Nanobody side chains at the surface of a bacterial helix-turn-helix transcriptional regulator

This site on a bacterial helix-turn-helix transcriptional regulator poses a problem of mixed chemistry. Proline, leucine, valine and methionine lie among charged side chains and exposed backbone, so a binder has to cover nonpolar surface without stranding polar groups away from water.

The target sequence: MIKHRPNKAGPVPNECPLEKGLKFLAGAWTHQILWYLSVEPRRFGDLKRDLARVSAKVLTTRLRELEELGVVSRTVMPTSPPTVEYALTPLGLKFKPVLDAIVDVSKQLNRKSGKTSTKDNRSGDPVQQQPVRQQV

The starting nanobody (VHH): EVQLVESGGGLVQPGRSLTLSCAASGFTVRDSYMGWYRQAPGKQRELVAAILRDSTYDADSVKGRFTISRDNAKNSIYLQMNSLRPEDTALYYCARTRGGNFGLSSNVWGQGTQVTVSS

The predicted pose of the binder on its target:
């Protein structure tokens, strides 16, 4: 009699939520946008400055996509002239603990490698180390 | 014309439960980004729970203990607070918000209802 070893992990579910979440976070500028909006609502110009190298066209497209997914909300503020602010929805706010956990694990991985020269990647900025950490 | 009126605060013992209510007028809560904030003495006002459409949020400090809900027919939101702790002592505010702990001057606020948790 031949016995087959069962896969204890089971098959990957159809429409796997883990894969969807990873694909979402892998989108261009997505985790950076989530990071900055987790602190406070921001206007388009604030986000463009925060992300440094993003073009206005790319940022506009990405914010639209995040709004359509229900992760970001766009609000016209009662200013004169009116301004637009972006904020995390309640769904979007749930990503903050996820990002924090990724940061925490990544710091432990970097400690084992030992020799990283840029310790402050907490901003999630992918472009490179920016010595303006204490900001001027 | 836009108003938010909180109720349900009070003095309770640790481990007990309390339900806060917030009645809105001048706008419809159904499609509004609504939240409960709290402010302890000497601290900044902080978001503890939020609701927008089908999504809800509760802050890590209250995770699993506080639940926000909405009743569209009564144009109201609620905060169910379970397993209360002394550190939950604060003035609780209902708000039409955009989420987050900063940029709060653009929110529409109620007057607040005091919750005190002590032995």
């Amino acid at each position: 009699m031949i016995k087959h070893r069962p896969n204890k992990a089971g098959p990957v579910p159809n429409e796997c939520p883990l894969e969807k979440g990873l694909k979402f976070l892998a989108g261009a500028w997505t985790h950076q946008i989530l990071w900055y909006l987790s602190v406070e609502p921001r206007r388009f110009g604030d986000l463009k400055r925060d992300l440094a190298r993003v073009s206005a066209k790319v940022l506009t497209t990405r914010l639209r996509e995040l709004e359509e997914l229900g992760v970001v909300s766009r609000t016209v503020m009662p200013t004169s002239p009116p301004t637009v602010e972006y904020a995390l929805t309640p769904l979007g706010l749930k990503f903050k603990p996820v990002l924090d956990a990724i940061v925490d694990v990544s710091k432990q991985l970097n400690r084992k490698s030992g020799k990283t020269s840029t310790k402050d990647n907490r901003s999630g900025d992918p472009v490179q180390q920016q010595p303006v950490r204490q900001q001027v | 014309e836009v108003q938010l009126v909180e109720s349900g605060g009070g003095l309770v013992q640790p481990g007990r439960s309390l339900t806060l209510s917030c009645a809105a007028s001048g706008f419809t809560v159904r499609d509004s980004y609504m939240g409960w904030y709290r402010q302890a003495p000497g601290k900044q006002r902080e978001l503890v729970a939020a609701i927008l459409r089908d999504s809800t949020y509760d802050a890590d400090s209250v995770k699993g203990r506080f639940t926000i809900s909405r009743d569209n027919a009564k144009n109201s939101i609620y905060l169910q607070m379970n397993s209360l702790r002394p550190e939950d002592t604060a003035l609780y505010y209902c708000a039409r918000t955009r989420g987050g702990n900063f940029g709060l001057s653009s929110n529409v606020w109620g007057q607040g209802t005091q919750v005190t948790v002590s032995s």

Residues are numbered sequentially along each chain, not by an antibody scheme. Every structure here is modelled, and every binding outcome is a prediction drawn from that modelled interface, not a measurement.

At the start, the binder's Tyr33 in CDR1 and Leu52, Ser55 and Tyr57 in CDR2 gather around target Pro90. From CDR3, Arg98 reaches target Glu85 and Phe102 meets target Val39. Each variant is made from, and compared with, the template, meaning the best design so far.

1. F102W enlarges the CDR3 ring that rests against target Val39. Computed binding goes down sharply, and the model cannot place the nanobody with confidence. The indole may be too bulky for this arrangement, though there is no reliable structure to confirm it.

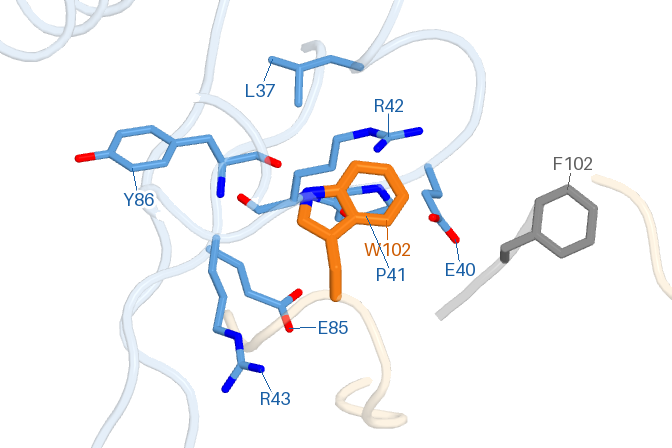
F102W overlaid on the template's pose, with the old side chain gray, the new one orange and target residues, including Leu37, Glu40 and Pro41, blue. The close-ups each come from a single predicted structure, whose polar contacts are dashed; a bond that most other predictions lack is treated as absent in the text.

2. N101V puts a branched, nonpolar side chain in place of a CDR3 asparagine that has no consistent contact with the target. The variant ranks far lower. No dependable pose emerges, and the contacts do not explain the loss, although an effect on loop shape is possible.

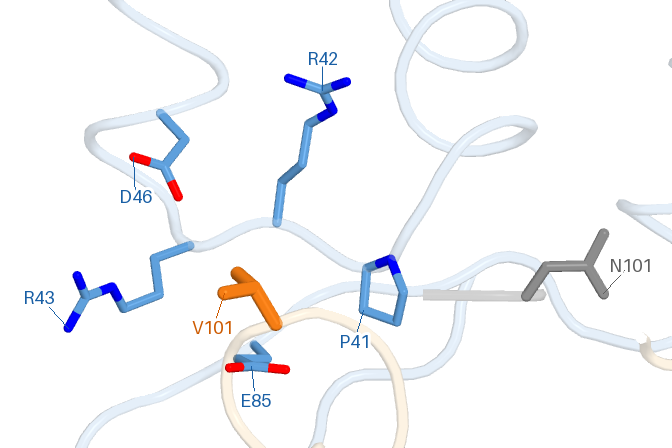
N101V overlaid on the template's pose, near target Pro41, Arg42 and Arg43.

3. L52F makes an aromatic residue of the CDR2 leucine that lies against target Thr89 and Pro90. Predicted binding is reduced, and the binder's placement becomes uncertain. A rigid ring may be harder to fit beside the proline than leucine is.

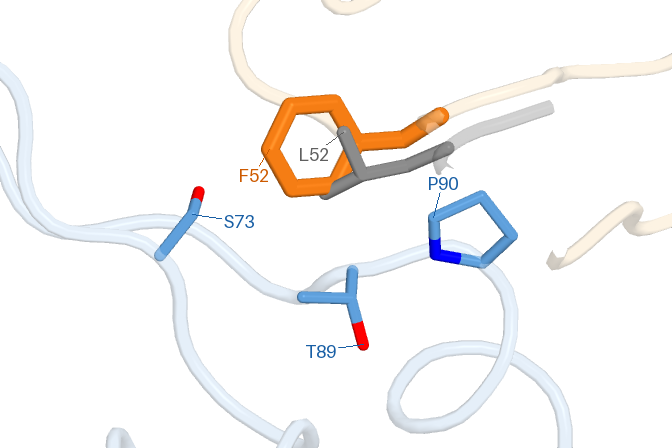
L52F with target Ser73, Thr89 and Pro90.

4. L52D replaces the same leucine, on target Thr89 and Pro90, with a shorter, negatively charged residue. This variant is predicted to bind much more tightly and becomes the template. The pose shifts, and Asp52 touches only Pro90. Elsewhere in the binder, Ala50 now meets Pro90, Ser55 hydrogen-bonds to the backbone of target Leu91, and Asn101 pairs its backbone with that of target Ser38. The gain plausibly comes from this reseating of the loops, since the aspartate has no salt bridge to the target.

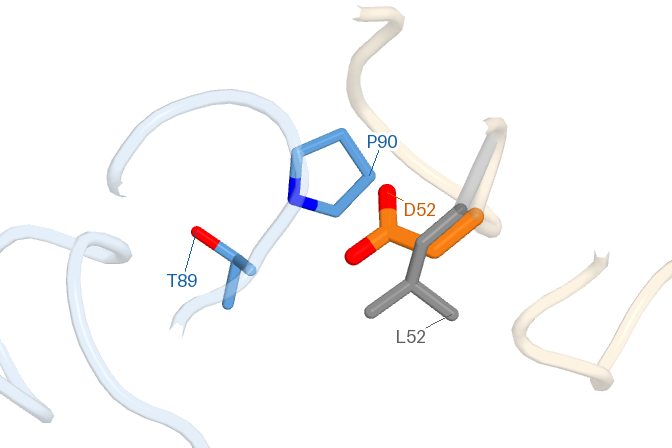
L52D beside target Thr89 and Pro90, with the old binder overlaid on the new pose.

5. R98K keeps the positive charge of a CDR3 arginine that leans on target Met77 and Glu85 and forms a salt bridge with the latter. The swap ranks lower. Lysine touches target Pro41 and Met77 but makes no salt bridge, which suggests that pairing with Glu85 takes the reach and broad guanidinium group of arginine.

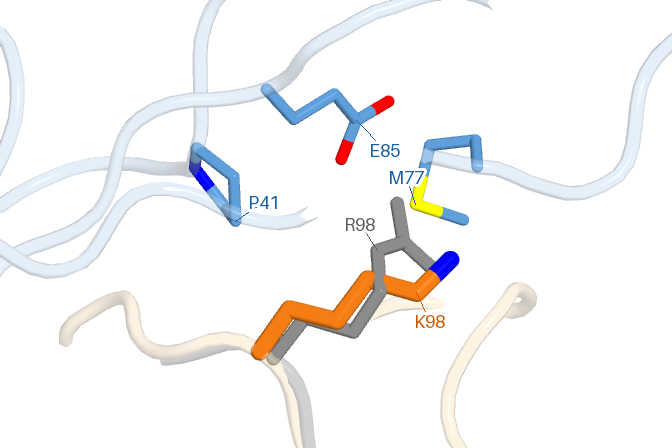
R98K among target Pro41, Met77 and Glu85.

6. F102Y adds a hydroxyl to a ring that only grazes target Val39 in the current pose. Predicted binding is essentially unchanged, so the template keeps phenylalanine. Tyrosine sits more fully against Val39, but that extra contact appears to be worth little.

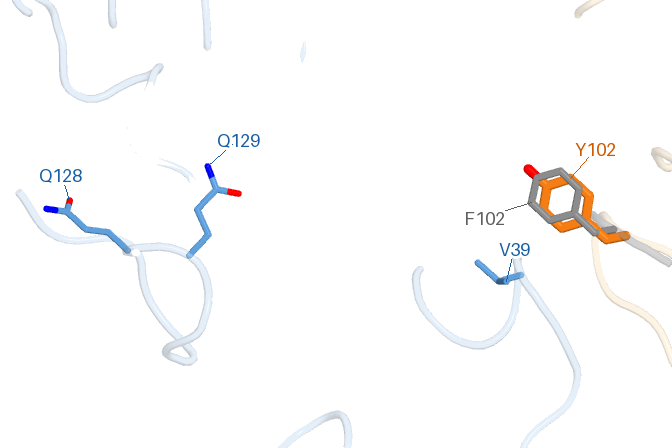
F102Y with target Val39, Gln128 and Gln129.

7. Y33W and S55R are made together. Binder Tyr33 lies along target Leu88, Thr89 and Pro90 and hydrogen-bonds to the Leu88 backbone, while binder Ser55 touches target Leu91 and bonds to its backbone. By the model, the pair is far less likely to bind, and no convincing complex forms. Both swaps trade a hydroxyl for bulk, so either could be responsible.

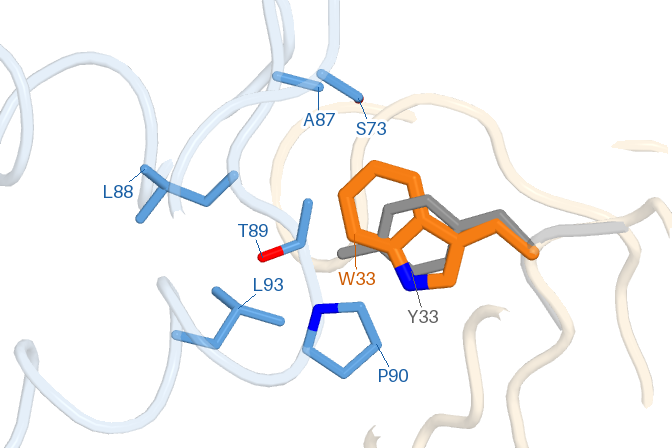
Y33W from the double swap, overlaid on the template's pose near target Leu88, Thr89 and Pro90.

8. Y33R changes that tyrosine alone, putting a flexible cation where the ring covers target Leu88 through Pro90. Computed binding falls steeply, leaving no trustworthy pose. Arginine can donate hydrogen bonds, but it probably cannot stand in for a flat ring that also holds a hydroxyl against the target backbone.

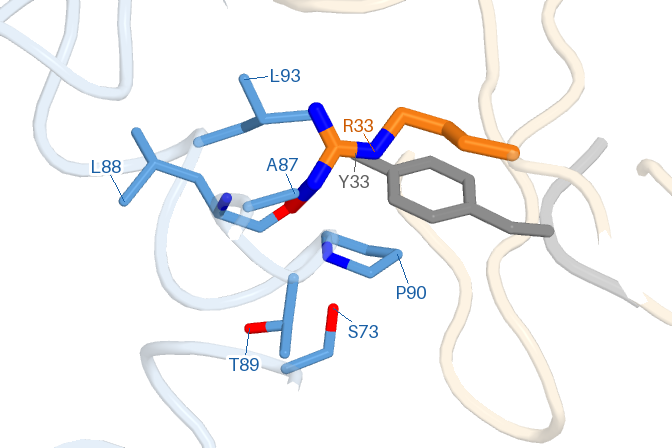
Y33R with target Ala87, Leu88, Thr89 and Pro90.

9. D52A trims the aspartate beside target Pro90 to a methyl group. The variant is predicted to bind far more weakly, and the model does not settle on a placement. Being smaller than leucine is evidently not enough here, so the carboxylate may contribute through its polarity or by shaping CDR2.

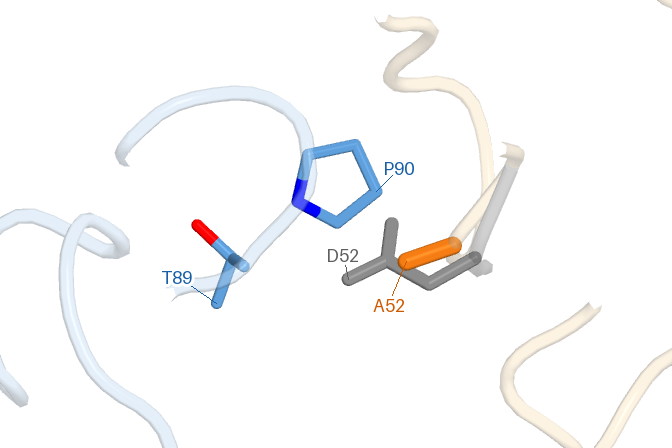
D52A overlaid on the template's pose, beside target Thr89 and Pro90.

10. Y57S and R98I alter two loops at once. In CDR2, Tyr57 covers target Pro90, Leu93 and Lys94, and in CDR3, Arg98 contacts target Met77 and pairs with Glu85. The combination ranks far below the template and has no reliable pose. Losing the aromatic surface and losing the salt bridge could each hurt, but their shares cannot be separated.

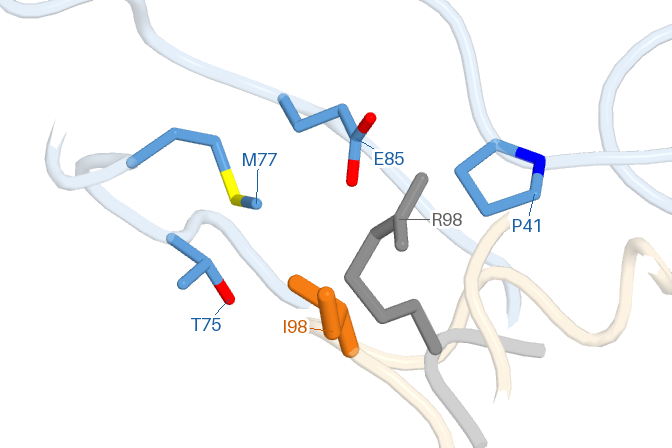
R98I from the double swap, overlaid on the template's pose near target Pro41, Thr75, Met77 and Glu85.

11. D52T and R98G put a neutral, branched residue in place of the aspartate on target Pro90 and remove the side chain that reaches target Met77 and Glu85. Predicted binding is greatly reduced. The nanobody adopts a different pose, in which Thr52 lies along target Leu88, Thr89 and Pro90 and bonds to the Leu88 backbone, while Gly98 just brushes target Ser38 and Lys96. Threonine thus makes the contacts that Tyr33 makes in the template. Neither swap can be blamed alone, but one residue can clearly gain contacts while the design as a whole suffers.

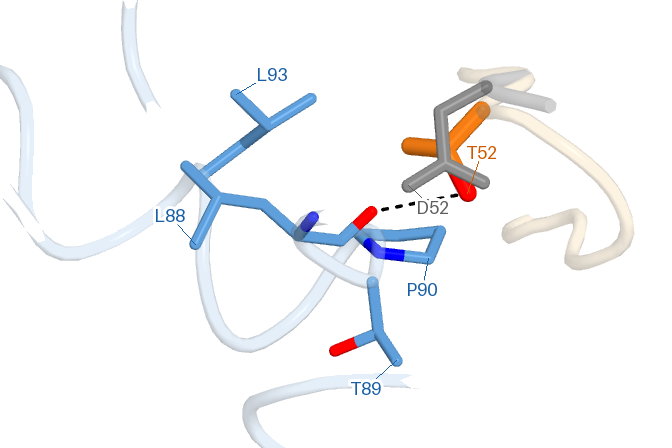
D52T with target Leu88, Thr89, Pro90 and Leu93, the old binder overlaid on the new pose.

12. N101V and F102M change neighbours in CDR3. Asn101 makes backbone-to-backbone hydrogen bonds with target Ser38 and Val39, and Phe102 has only glancing contact with Val39. Computed binding goes up, and both swaps join Asp52 in the template. Val101 keeps the backbone bonds and adds contact with target Lys96, Met102 rests on Val39 and bonds to it through the backbone, and Arg98 gains contact with target Pro41. The loop seems to fit more closely, though neither swap can take sole credit. N101V alone ranks far lower in variant 2, so its effect probably depends on the shifted pose, on Met102, or on both.

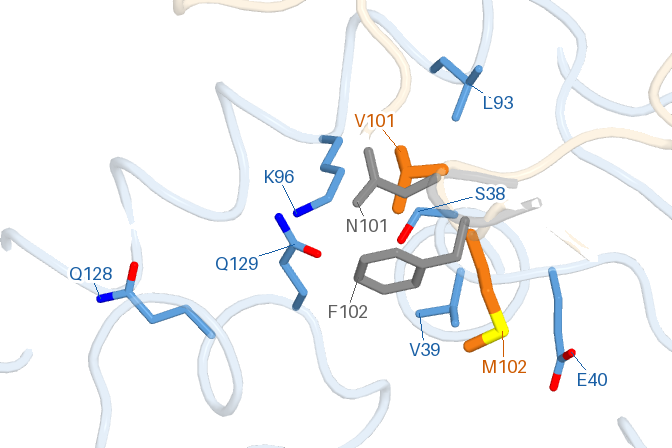
N101V and F102M with target Ser38, Val39, Glu40 and Lys96.

13. V101I adds a carbon to the valine that touches target Lys96 and pairs its backbone with Ser38 and Val39. The variant ranks about level with the template, and valine stays. Isoleucine retains the backbone bonds but loses the Lys96 contact, suggesting that this side-chain contact matters little.

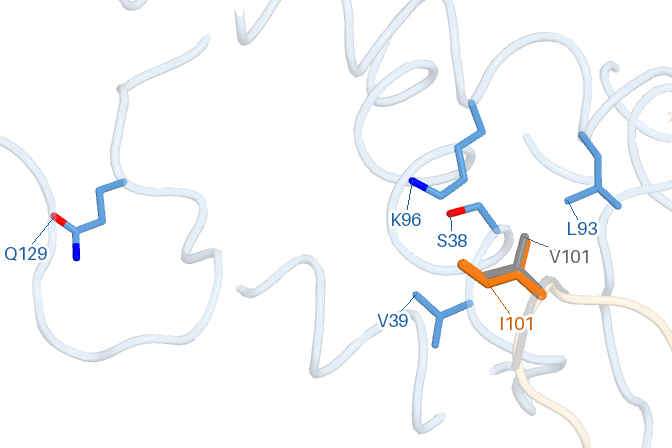
V101I with target Ser38, Val39, Leu93 and Lys96.

14. M102Y puts a ring where methionine lies on target Val39 and shares a backbone hydrogen bond with it. Computed binding holds steady, and methionine is retained. Tyrosine still touches Val39, although the backbone bond is lost, as is the contact between binder Arg98 and target Pro41. Either those interactions are minor or the ring makes up for them.

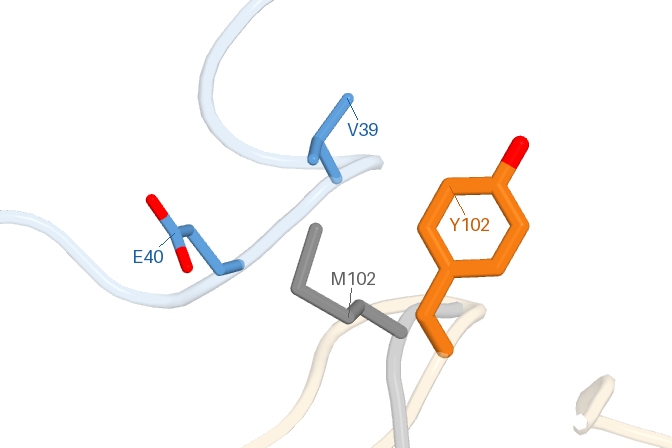
M102Y beside target Val39 and Glu40.

15. D52F exchanges the aspartate against target Pro90 for a large nonpolar ring. The model rates this variant much less likely to bind and finds no secure placement for it. Together with variant 3, this suggests that phenylalanine suits the position poorly in either background, despite the nonpolar proline next to it.

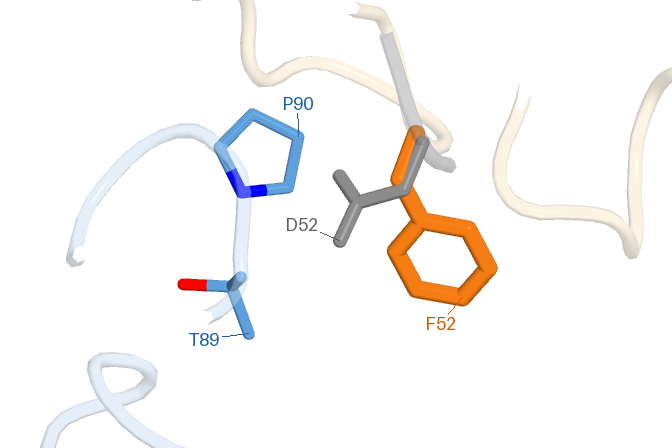
D52F overlaid on the template's pose, beside target Thr89 and Pro90.

16. S55A removes the hydroxyl from a CDR2 serine that touches target Pro90 and Leu91 and hydrogen-bonds to the Leu91 backbone. It is predicted to bind more weakly, so serine stays. Alanine keeps only the Pro90 contact, while binder Ala50 comes away from Pro90 and Arg98 from target Pro41. The hydroxyl probably helps hold CDR2 in position.

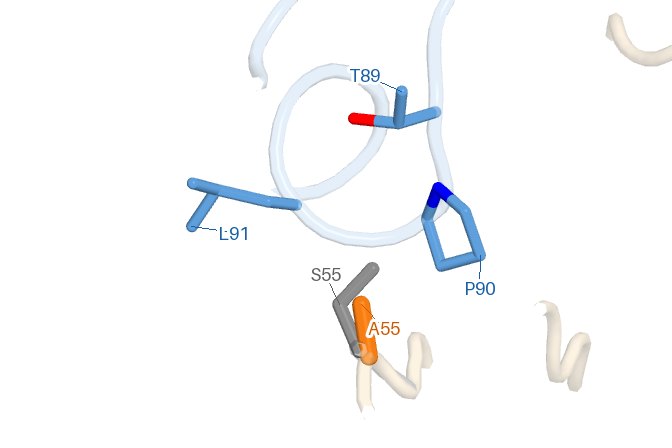
S55A with target Thr89, Pro90 and Leu91.

The best design overall is variant 12, which carries L52D, N101V and F102M. It ranks far higher than the starting nanobody, and its interface is predicted with moderate confidence.

Its sequence: EVQLVESGGGLVQPGRSLTLSCAASGFTVRDSYMGWYRQAPGKQRELVAAIDRDSTYDADSVKGRFTISRDNAKNSIYLQMNSLRPEDTALYYCARTRGGVMGLSSNVWGQGTQVTVSS

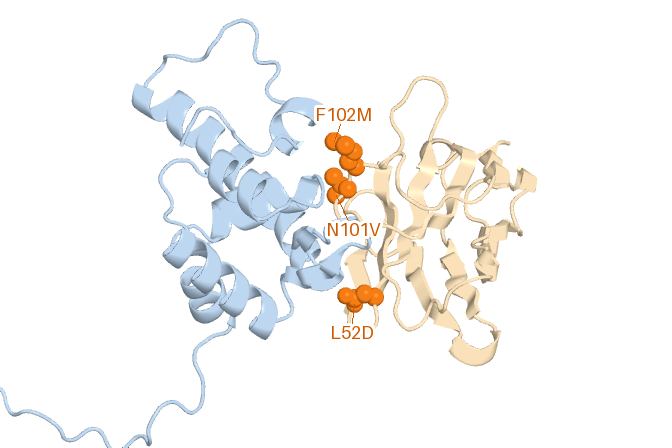
The whole final complex, with the target pale blue, the binder pale orange and the side chains that differ from the start as orange spheres.

For this target, the predictions favor a binder that surrounds Pro90 and hydrogen-bonds to the backbone on either side of it. That means tyrosine at binder position 33, bonding to target Leu88, and serine at 55, bonding to target Leu91. Position 52 does best with aspartate, which outranks leucine, alanine and phenylalanine for reasons its own contacts do not fully explain. Binder Ala50 and Tyr57 complete the cluster, though neither is tested alone.

In CDR3, the predictions favor arginine at 98 for its salt bridge with target Glu85, along with a loop whose backbone pairs with target Ser38 and Val39. The side chains on that stretch have more freedom: in the final background, valine and isoleucine rank alike at 101, as do methionine and tyrosine at 102.

By the model, the things to avoid are replacing Tyr33, removing the hydroxyl at 55, putting a nonpolar residue at 52, and giving up Arg98, even for lysine. Tryptophan at 102 and valine alone at 101 both rank poorly in the starting design, but a CDR3 swap is best judged again whenever the pose or its neighbours change.